Researcher: The target is a PadR family transcriptional regulator from a Thermoprotei archaeon.

Target sequence: MIPYFLLRRRGGLKMVVLSLLYRKPMSGIDIINSIETMSMGFWRPSPGSIYPILKTLTKENMIKMSKGNGKKIYELTEKGRKVLKEEGFIPIFKFGIGVHTFDQVIDELESYIYYIEDYIGEKGMLPKEYRDRLRKCAYKILEILGERK

Starting binder: QTLREKTRELMKRVREKVKEEAEEHGHHHHEHEVLDEAMGEVLYAMPKAEKFGDTEDFLEIAREFQ

In silico complex, binder last:
């Protein structure tokens, strides 16, 4: 019954969860959805894997749970932040999952733009609500670059 | 090979390895939990390997699932 794989690992999924919570407080469902997005849709972890990790981290005082807007929200404690920064792996502020390098942010943005282009090529026009949202994003980008107000 | 293609290939190999190990032991036990832990290792290791240009951690994980 002992998964032999775990005998040679140092809790990568636990580190993923901590790294996500370093960015902002999240619900368990937010964590699962974020992992699915970060894995580019190839993997959605089960609640049976994630919630025991949250329970363990809470018991270890690495995270705490509170209720926000009627749902359970988890966030790092000060101990959790210190432990994450002191681990022997790549610091999340350099390479962290959920805290991308600027190159990774731009690459990912470009990839989504190509996806939208392909979608339009296959499906025709983008639905109006998505066109409006995309247009708003474009204006915001130009505003950030100092080219529009 | 892009990061997306590397991720897909490794996760495919991880699924295959977990299935293979479950079959070798004659029944499925905590296969889903083993899969999620393995996937977590891949996801956590990928940015480090790509960022450093050093793929040794990445290749080590891939070798375990071949």
């Amino acid at each position: 019954m002992i998964p032999y794989f775990l005998l040679r690992r140092r809790g990568g999924l636990k580190m993923v969860v901590l790294s996500l919570l370093y960015r902002k407080p999240m619900s368990g469902i937010d964590i699962i959805n974020s992992i699915e997005t970060m894995s580019m849709g190839f993997w959605r972890p089960s609640p049976g894997s994630i919630y025991p990790i949250l329970k363990t981290l809470t018991k270890e005082n690495m995270i705490k749970m509170s209720k926000g807007n009627g749902k359970k929200i988890y966030e790092l404690t000060e101990k959790g932040r210190k432990v994450l920064k002191e681990e022997g792996f790549i610091p999340i502020f350099k390479f962290g999952i959920g805290v991308h390098t600027f190159d990774q942010v731009i690459d990912e943005l470009e990839s989504y733009i190509y996806y939208i282009e392909d979608y339009i090529g296959e499906k025709g026009m983008l639905p109006k609500e998505y066109r409006d949202r995309l247009r708003k994003c474009a204006y915001k980008i130009l505003e950030i670059l100092g080219e529009r107000k | 090979q892009t990061l997306r293609e590397k991720t897909r290939e490794l996760m495919k190999r991880v699924r295959e390895k977990v299935k293979e190990e479950a079959e070798e032991h004659g029944h499925h036990h905590h296969e889903h939990e083993v899969l999620d832990e393995a996937m977590g290792e891949v996801l956590y290791a990928m940015p480090k390997a790509e960022k450093f240009g050093d793929t040794e951690d990445f290749l080590e994980i891939a070798r375990e699932f071949q």

Modeller: All structures and effects on binding discussed here are computed predictions rather than measurements.

Researcher: What do L3S, K17R and E41F do to the starting binder?

Modeller: They are predicted to be tolerated, with no clear gain. Binder Glu41 hydrogen-bonds to the backbone of target Gly11 and Gly12; a phenyl ring cannot, and rests on target Leu6 instead. As the binder shifts, its Arg17 gains a backbone hydrogen bond to target Ile2, perhaps compensating. The starting sequence remains the working design.

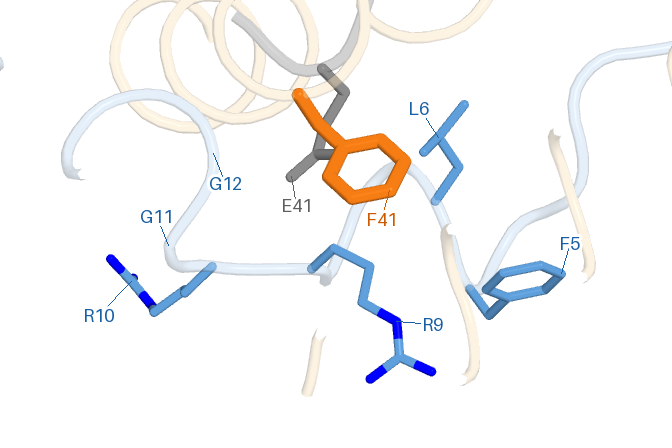
E41F near target Leu6, Gly11 and Gly12, with the old side chain gray, the new one orange and target residues blue. Dashes in these pictures mark polar contacts in a single prediction; only those that persist from model to model count as bonds in the text.

Researcher: What about H30G, M39L and T55L?

Modeller: This mutant is expected to hurt and is dropped. It has no reliable placement on the target. Of the three original residues, only Met39 makes steady contact, with target Trp43, which is too little to explain the result.

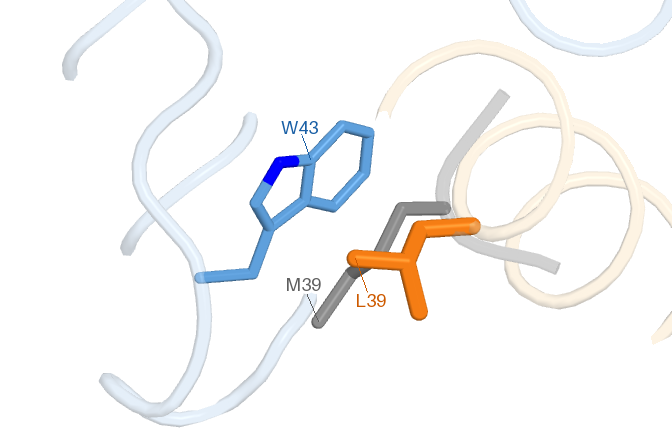
M39L beside target Trp43.

Researcher: And E41D, Y44W and F52N?

Modeller: These are predicted to be highly advantageous, and become the working design. The shorter Asp41 forms a salt bridge with target Arg9 and hydrogen-bonds to the backbone of target Arg10 and Gly12, so an acid seems to suit this basic loop. Binder Trp44 lays a broader ring over target Gly12, Met15 and Val16, which tyrosine also covers, while Asn52 only brushes target Ile90. The binder also shifts, and no single swap can take the credit.

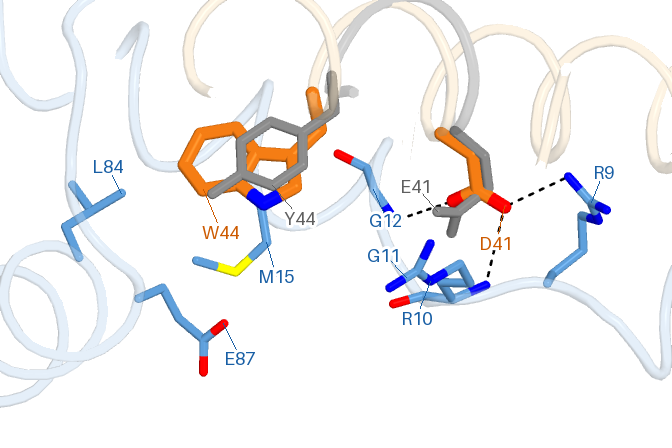
Y44W and E41D with target Arg9, Arg10, Gly12 and Met15.

Researcher: How do A38E, K51Y and F65W fare?

Modeller: They are expected to hurt badly and are discarded. In the working design, Ala38, Lys51 and Phe65 lie against target Arg9, Ile90 and Phe5, respectively. Each replacement is bulkier, so crowding is plausible, but the mutant's position is too uncertain to tell.

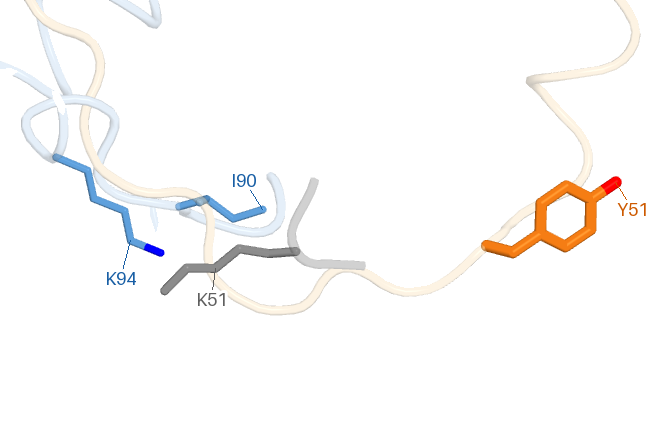
K51Y laid onto the earlier design's pose, near target Ile90 and Lys94.

Researcher: Suppose the swaps are R8E, D36P and E37K.

Modeller: The prediction is that they are severely damaging, leaving no dependable binding geometry, so none is kept. Binder Asp36 hydrogen-bonds to target Trp43, Ser46 and Ser49; proline cannot replace those bonds and may distort the second helix. Lys37 would also put positive charge near target Arg9, and Glu8 replaces a residue resting on target Phe42.

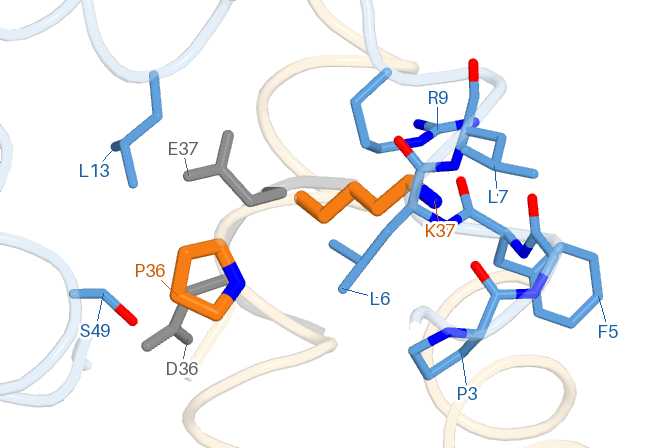
D36P and E37K laid onto the earlier design's pose, near target Leu6, Arg9 and Ser49.

Researcher: What happens with E5W, V34E and D57N?

Modeller: They are expected to hurt, so the working design stands. Binder Val34 packs against target Pro3 and Leu6, a nonpolar contact that glutamate gives up. Neutral Asn57 loses aspartate's salt bridge to target Arg10, and binder Trp5 finds no lasting partner. Either loss could matter.

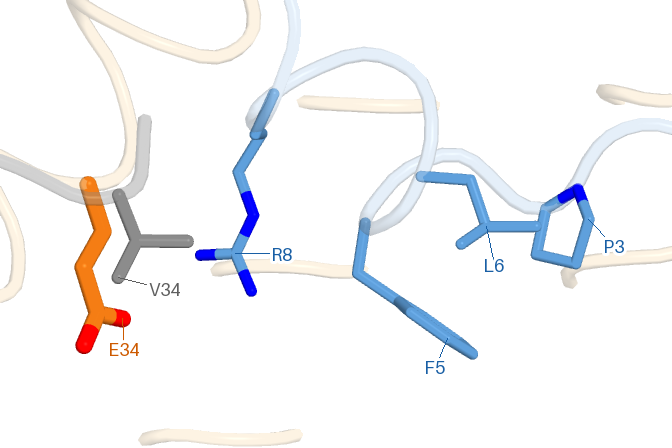
V34E near target Pro3 and Leu6.

Researcher: What about K51N alone?

Modeller: It is expected to help and joins the working design. Binder position 51, on the second helix, trades contact with target Ile90 for contact with target Phe93. A short, neutral amide may fit this hydrophobic loop better than a long, charged lysine, especially with target Lys94 nearby.

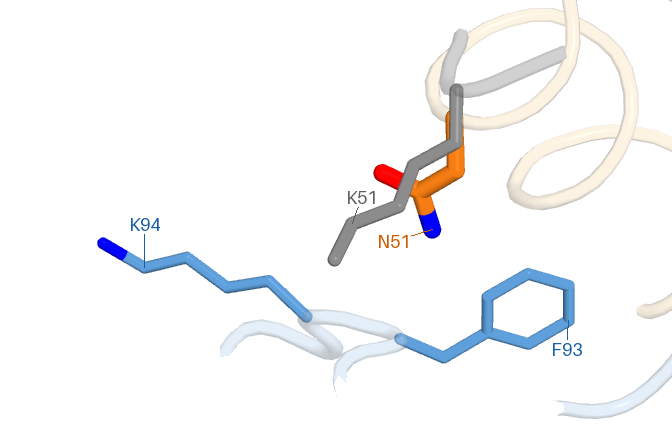
K51N near target Phe93 and Lys94, with the old binder laid onto the new pose.

Researcher: And M11L, E33T and M39L?

Modeller: Together they are predicted to be very damaging and are rejected. Binder Met11 and Met39 both pack against target Phe42 and Trp43. Leu11 only grazes target Ser39, Leu39 keeps just target Trp43, and position 33 stays marginal. Thinner coverage of the aromatic pair may contribute, though contacts with target Pro3, Leu6 and Arg9 also disappear.

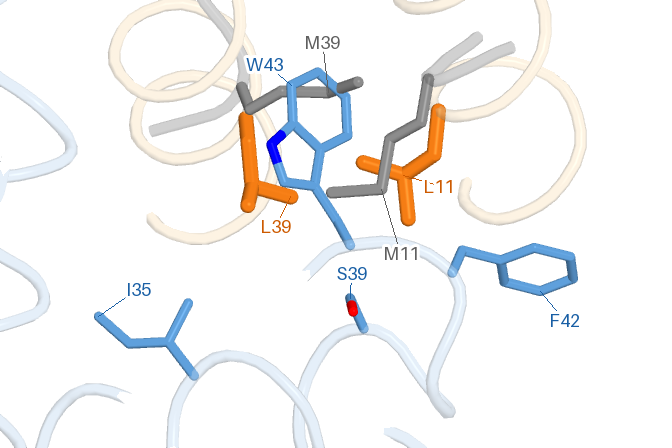
M11L and M39L with target Ser39, Phe42 and Trp43.

Researcher: Where do R4K, G40Y and E64L lead?

Modeller: These are expected to hurt greatly, with no trustworthy complex, and are dropped. Binder Gly40 sits close to target Gly12, Leu13, Val16 and Trp43, probably leaving little room for tyrosine. Leu64 also removes the acid that pairs with target Arg8, Arg9 and Arg10. Binder Arg4 has no steady contact to lose.

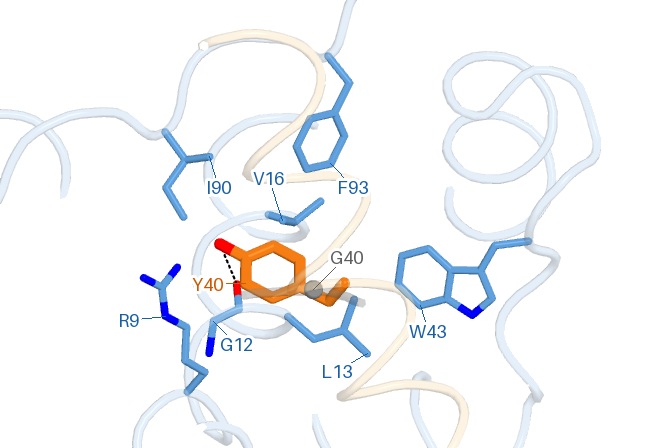
G40Y among target Gly12, Leu13, Val16 and Trp43.

Researcher: What do K12E, E33F and L43H do?

Modeller: They are predicted to be strongly damaging and are set aside. The mutant cannot be placed with confidence, so reasons are tentative. Binder Leu43 packs against target Trp43, in a greasy patch that may suit polar histidine poorly. Glu12 also replaces a lysine that lies along target Phe42.

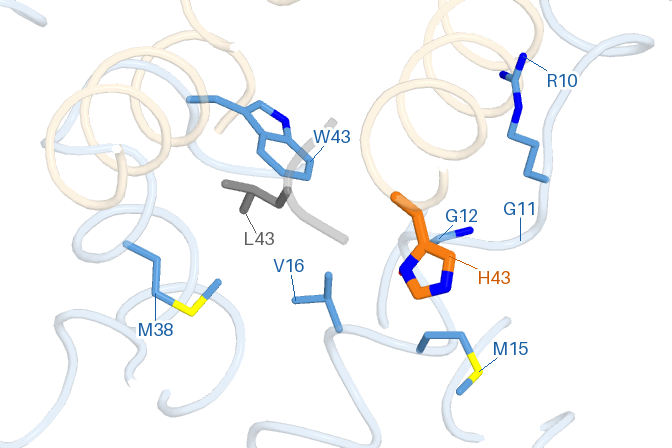
L43H laid onto the earlier design's pose, near target Val16, Met38 and Trp43.

Researcher: How about R8L, M46Y and P47I?

Modeller: This set is predicted to be advantageous and becomes the working design. Binder Leu8 packs against target Ser39 and Met40, where arginine makes only glancing contact. Position 47 moves from target Phe93 and Phe95 to target Val16, Met38 and Phe89, while Tyr46 merely skims target Ile97. Better nonpolar packing and a proline-free second helix could both contribute as the binder resettles.

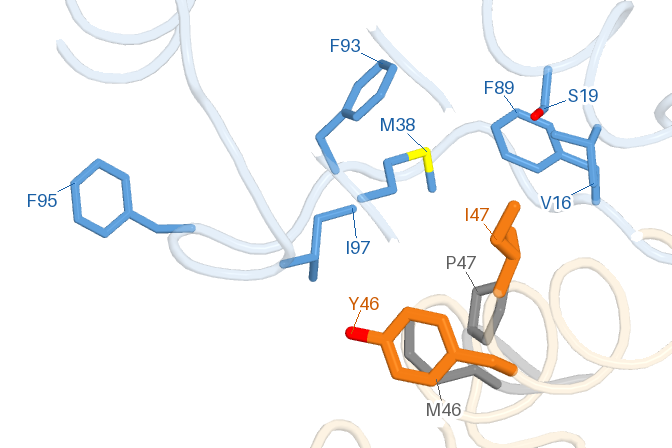
P47I and M46Y with target Val16, Met38, Phe89 and Ile97.

Researcher: And M11L, L35I and F65Y?

Modeller: These are predicted to be tolerated, but without a gain they are not adopted. Here Leu11 keeps methionine's contacts with target Ser39 and Phe42, so leucine can serve in this setting. Binder position 35 stays off the interface, and the ring at 65 exchanges target Pro3 and Phe5 for target Tyr4 and Arg8.

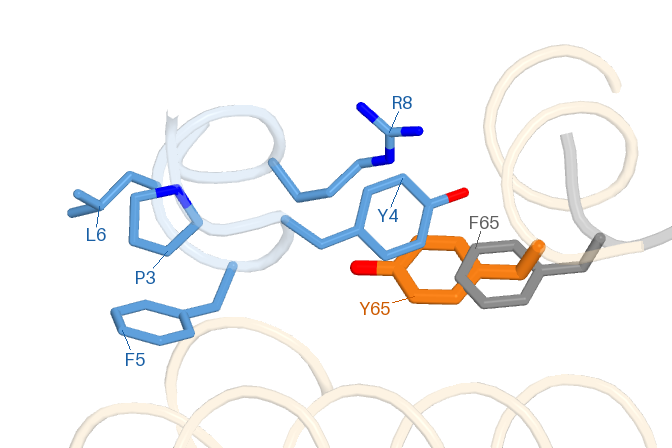
F65Y near target Pro3, Tyr4, Phe5 and Arg8.

Researcher: What follows from D36I, M39W and N52F?

Modeller: They are expected to hurt and are left out. Ile36 still touches target Ser49 but loses all of aspartate's hydrogen bonds, and Phe52 loses asparagine's bond to the backbone of target Gly88. Trp39 keeps methionine's aromatic partners, so the missing polar contacts are the likelier cause.

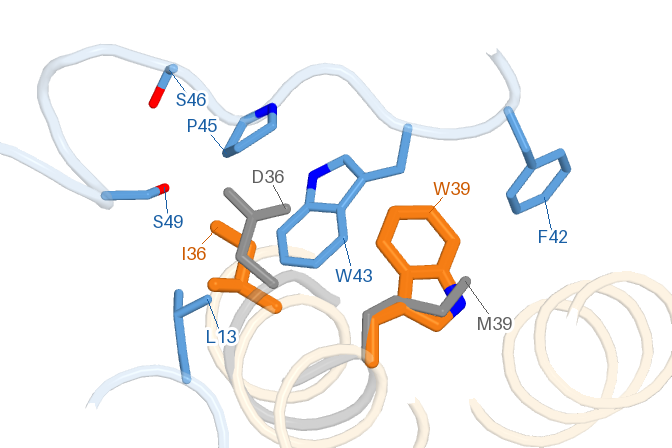
D36I and M39W with target Phe42, Trp43, Ser46 and Ser49.

Researcher: What of R15Q, I47T and F65V?

Modeller: The mutant is predicted to be damaging, and the working design stays. Gln15 lacks arginine's hydrogen bond to the backbone of target Phe42. Smaller, more polar Thr47 keeps target Phe89 but loses Val16 and Met38, while binder Val65 no longer reaches target Pro3 and Phe5. All three shorten a side chain, and the cost may be shared.

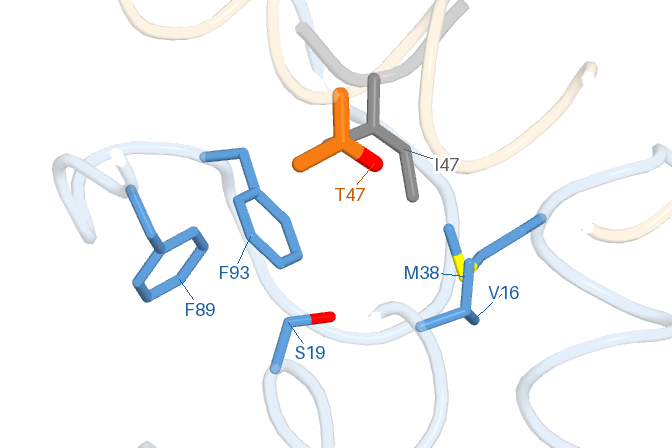
I47T near target Val16, Met38 and Phe89.

Researcher: And L8S, M11N and H25M?

Modeller: They are expected to hurt a great deal and are discarded. Binder Ser8 leaves target Ser39 and Met40 for Phe42, Asn11 loses methionine's packing altogether, and position 25 makes no steady contact either way. Small polar residues on the first helix probably cover this greasy patch poorly.

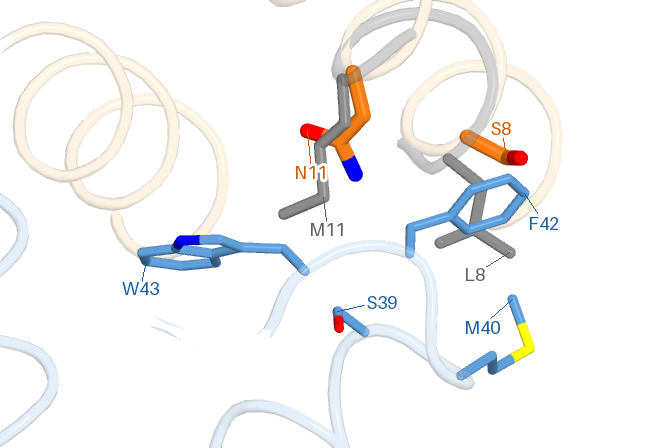
L8S and M11N with target Ser39, Met40 and Phe42.

Researcher: How do D41W, V42L and N52I compare?

Modeller: They are predicted to be damaging and are not kept. Trp41 leans on target Arg9 but forfeits aspartate's backbone hydrogen bonds to target Arg10 and Gly12. Binder Leu42 loses valine's contact with target Phe5, and Ile52 touches target Phe89 but cannot bond to Gly88. The added nonpolar contacts apparently fail to cover these losses.

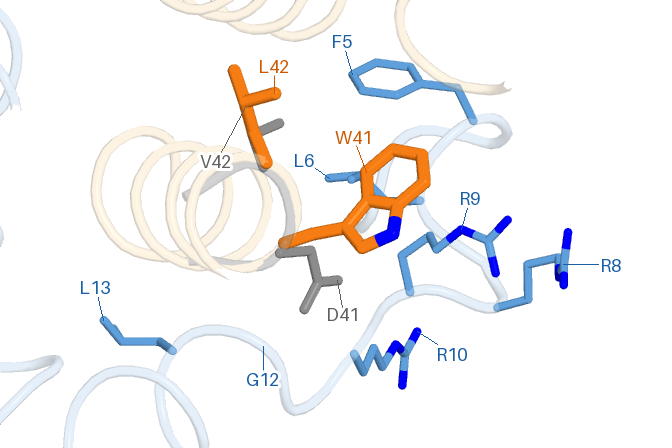
D41W and V42L with target Phe5, Arg9, Arg10 and Gly12.

Researcher: What about R4F, W44V and E50M?

Modeller: This combination is expected to hurt and is dropped. Binder Trp44 spans target Gly12, Met15, Leu84, Glu87 and Phe89, whereas valine reaches only Gly12 and Phe89. Binder Phe4 gains packing around target Phe95 but loses arginine's backbone bond to target Met38, and Met50 lets go of target Ile97. Losing the large ring is a plausible cause, though it is not isolated.

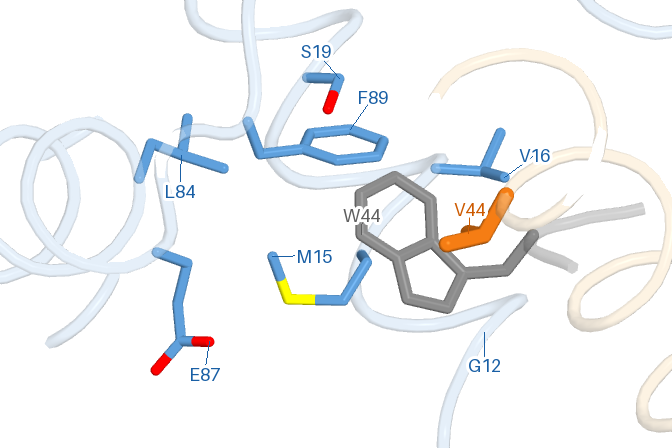
W44V near target Gly12, Met15, Leu84 and Phe89.

Researcher: And M39L by itself?

Modeller: It is predicted to be tolerated, with no benefit, so binder Met39 stays. Leucine keeps target Trp43 and loses Phe42. This suggests that the earlier setbacks involving M39L depend on the accompanying swaps or the surrounding sequence.

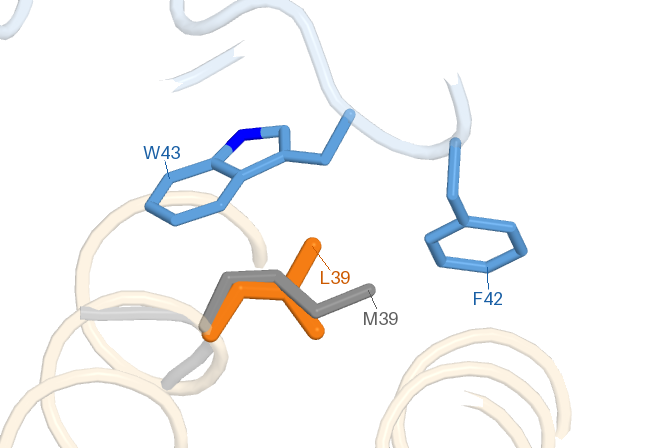
M39L beside target Phe42 and Trp43.

Researcher: Which design is best overall?

Modeller: The working design carrying R8L, E41D, Y44W, M46Y, P47I, K51N and F52N. Its modelled interface is confident, and its predicted binding is far better than that of the start.

Final binder: QTLREKTLELMKRVREKVKEEAEEHGHHHHEHEVLDEAMGDVLWAYIKAENNGDTEDFLEIAREFQ

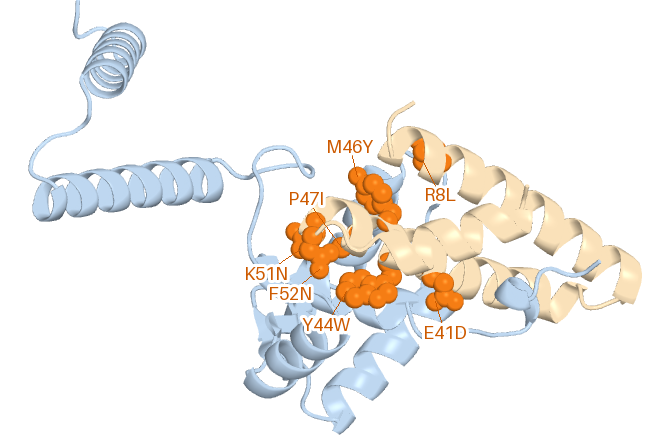
The whole final complex, with the target pale blue, the binder pale orange and side chains that differ from the start as orange spheres.

Researcher: What does this target want from a binder?

Modeller: The predictions favor a nonpolar core with well-placed polar contacts, though most evidence comes from grouped swaps. On the binder's second helix, that means a large aromatic at 44 and aliphatic residues at 43 and 47, covering target Met15, Val16, Met38 and Phe89. Methionine or leucine at binder 39 meets target Trp43. On the first helix, nonpolar residues at 8 and 11 cover target Ser39, Met40 and Phe42, with binder Arg15 bonding to the backbone there.

Around this core, they favor binder Asp36 for target Trp43, Ser46 and Ser49, and binder Asp41 and third-helix acids for the arginine-rich loop. Asparagines at binder 51 and 52 bond to the backbone of target Ile90 and Gly88, while an aromatic at binder 65 covers the target's N-terminal segment.

They disfavor bulk at binder 40, small or polar replacements in the core, and nonpolar residues in place of the hydrogen-bonding side chains at binder 36 and 52.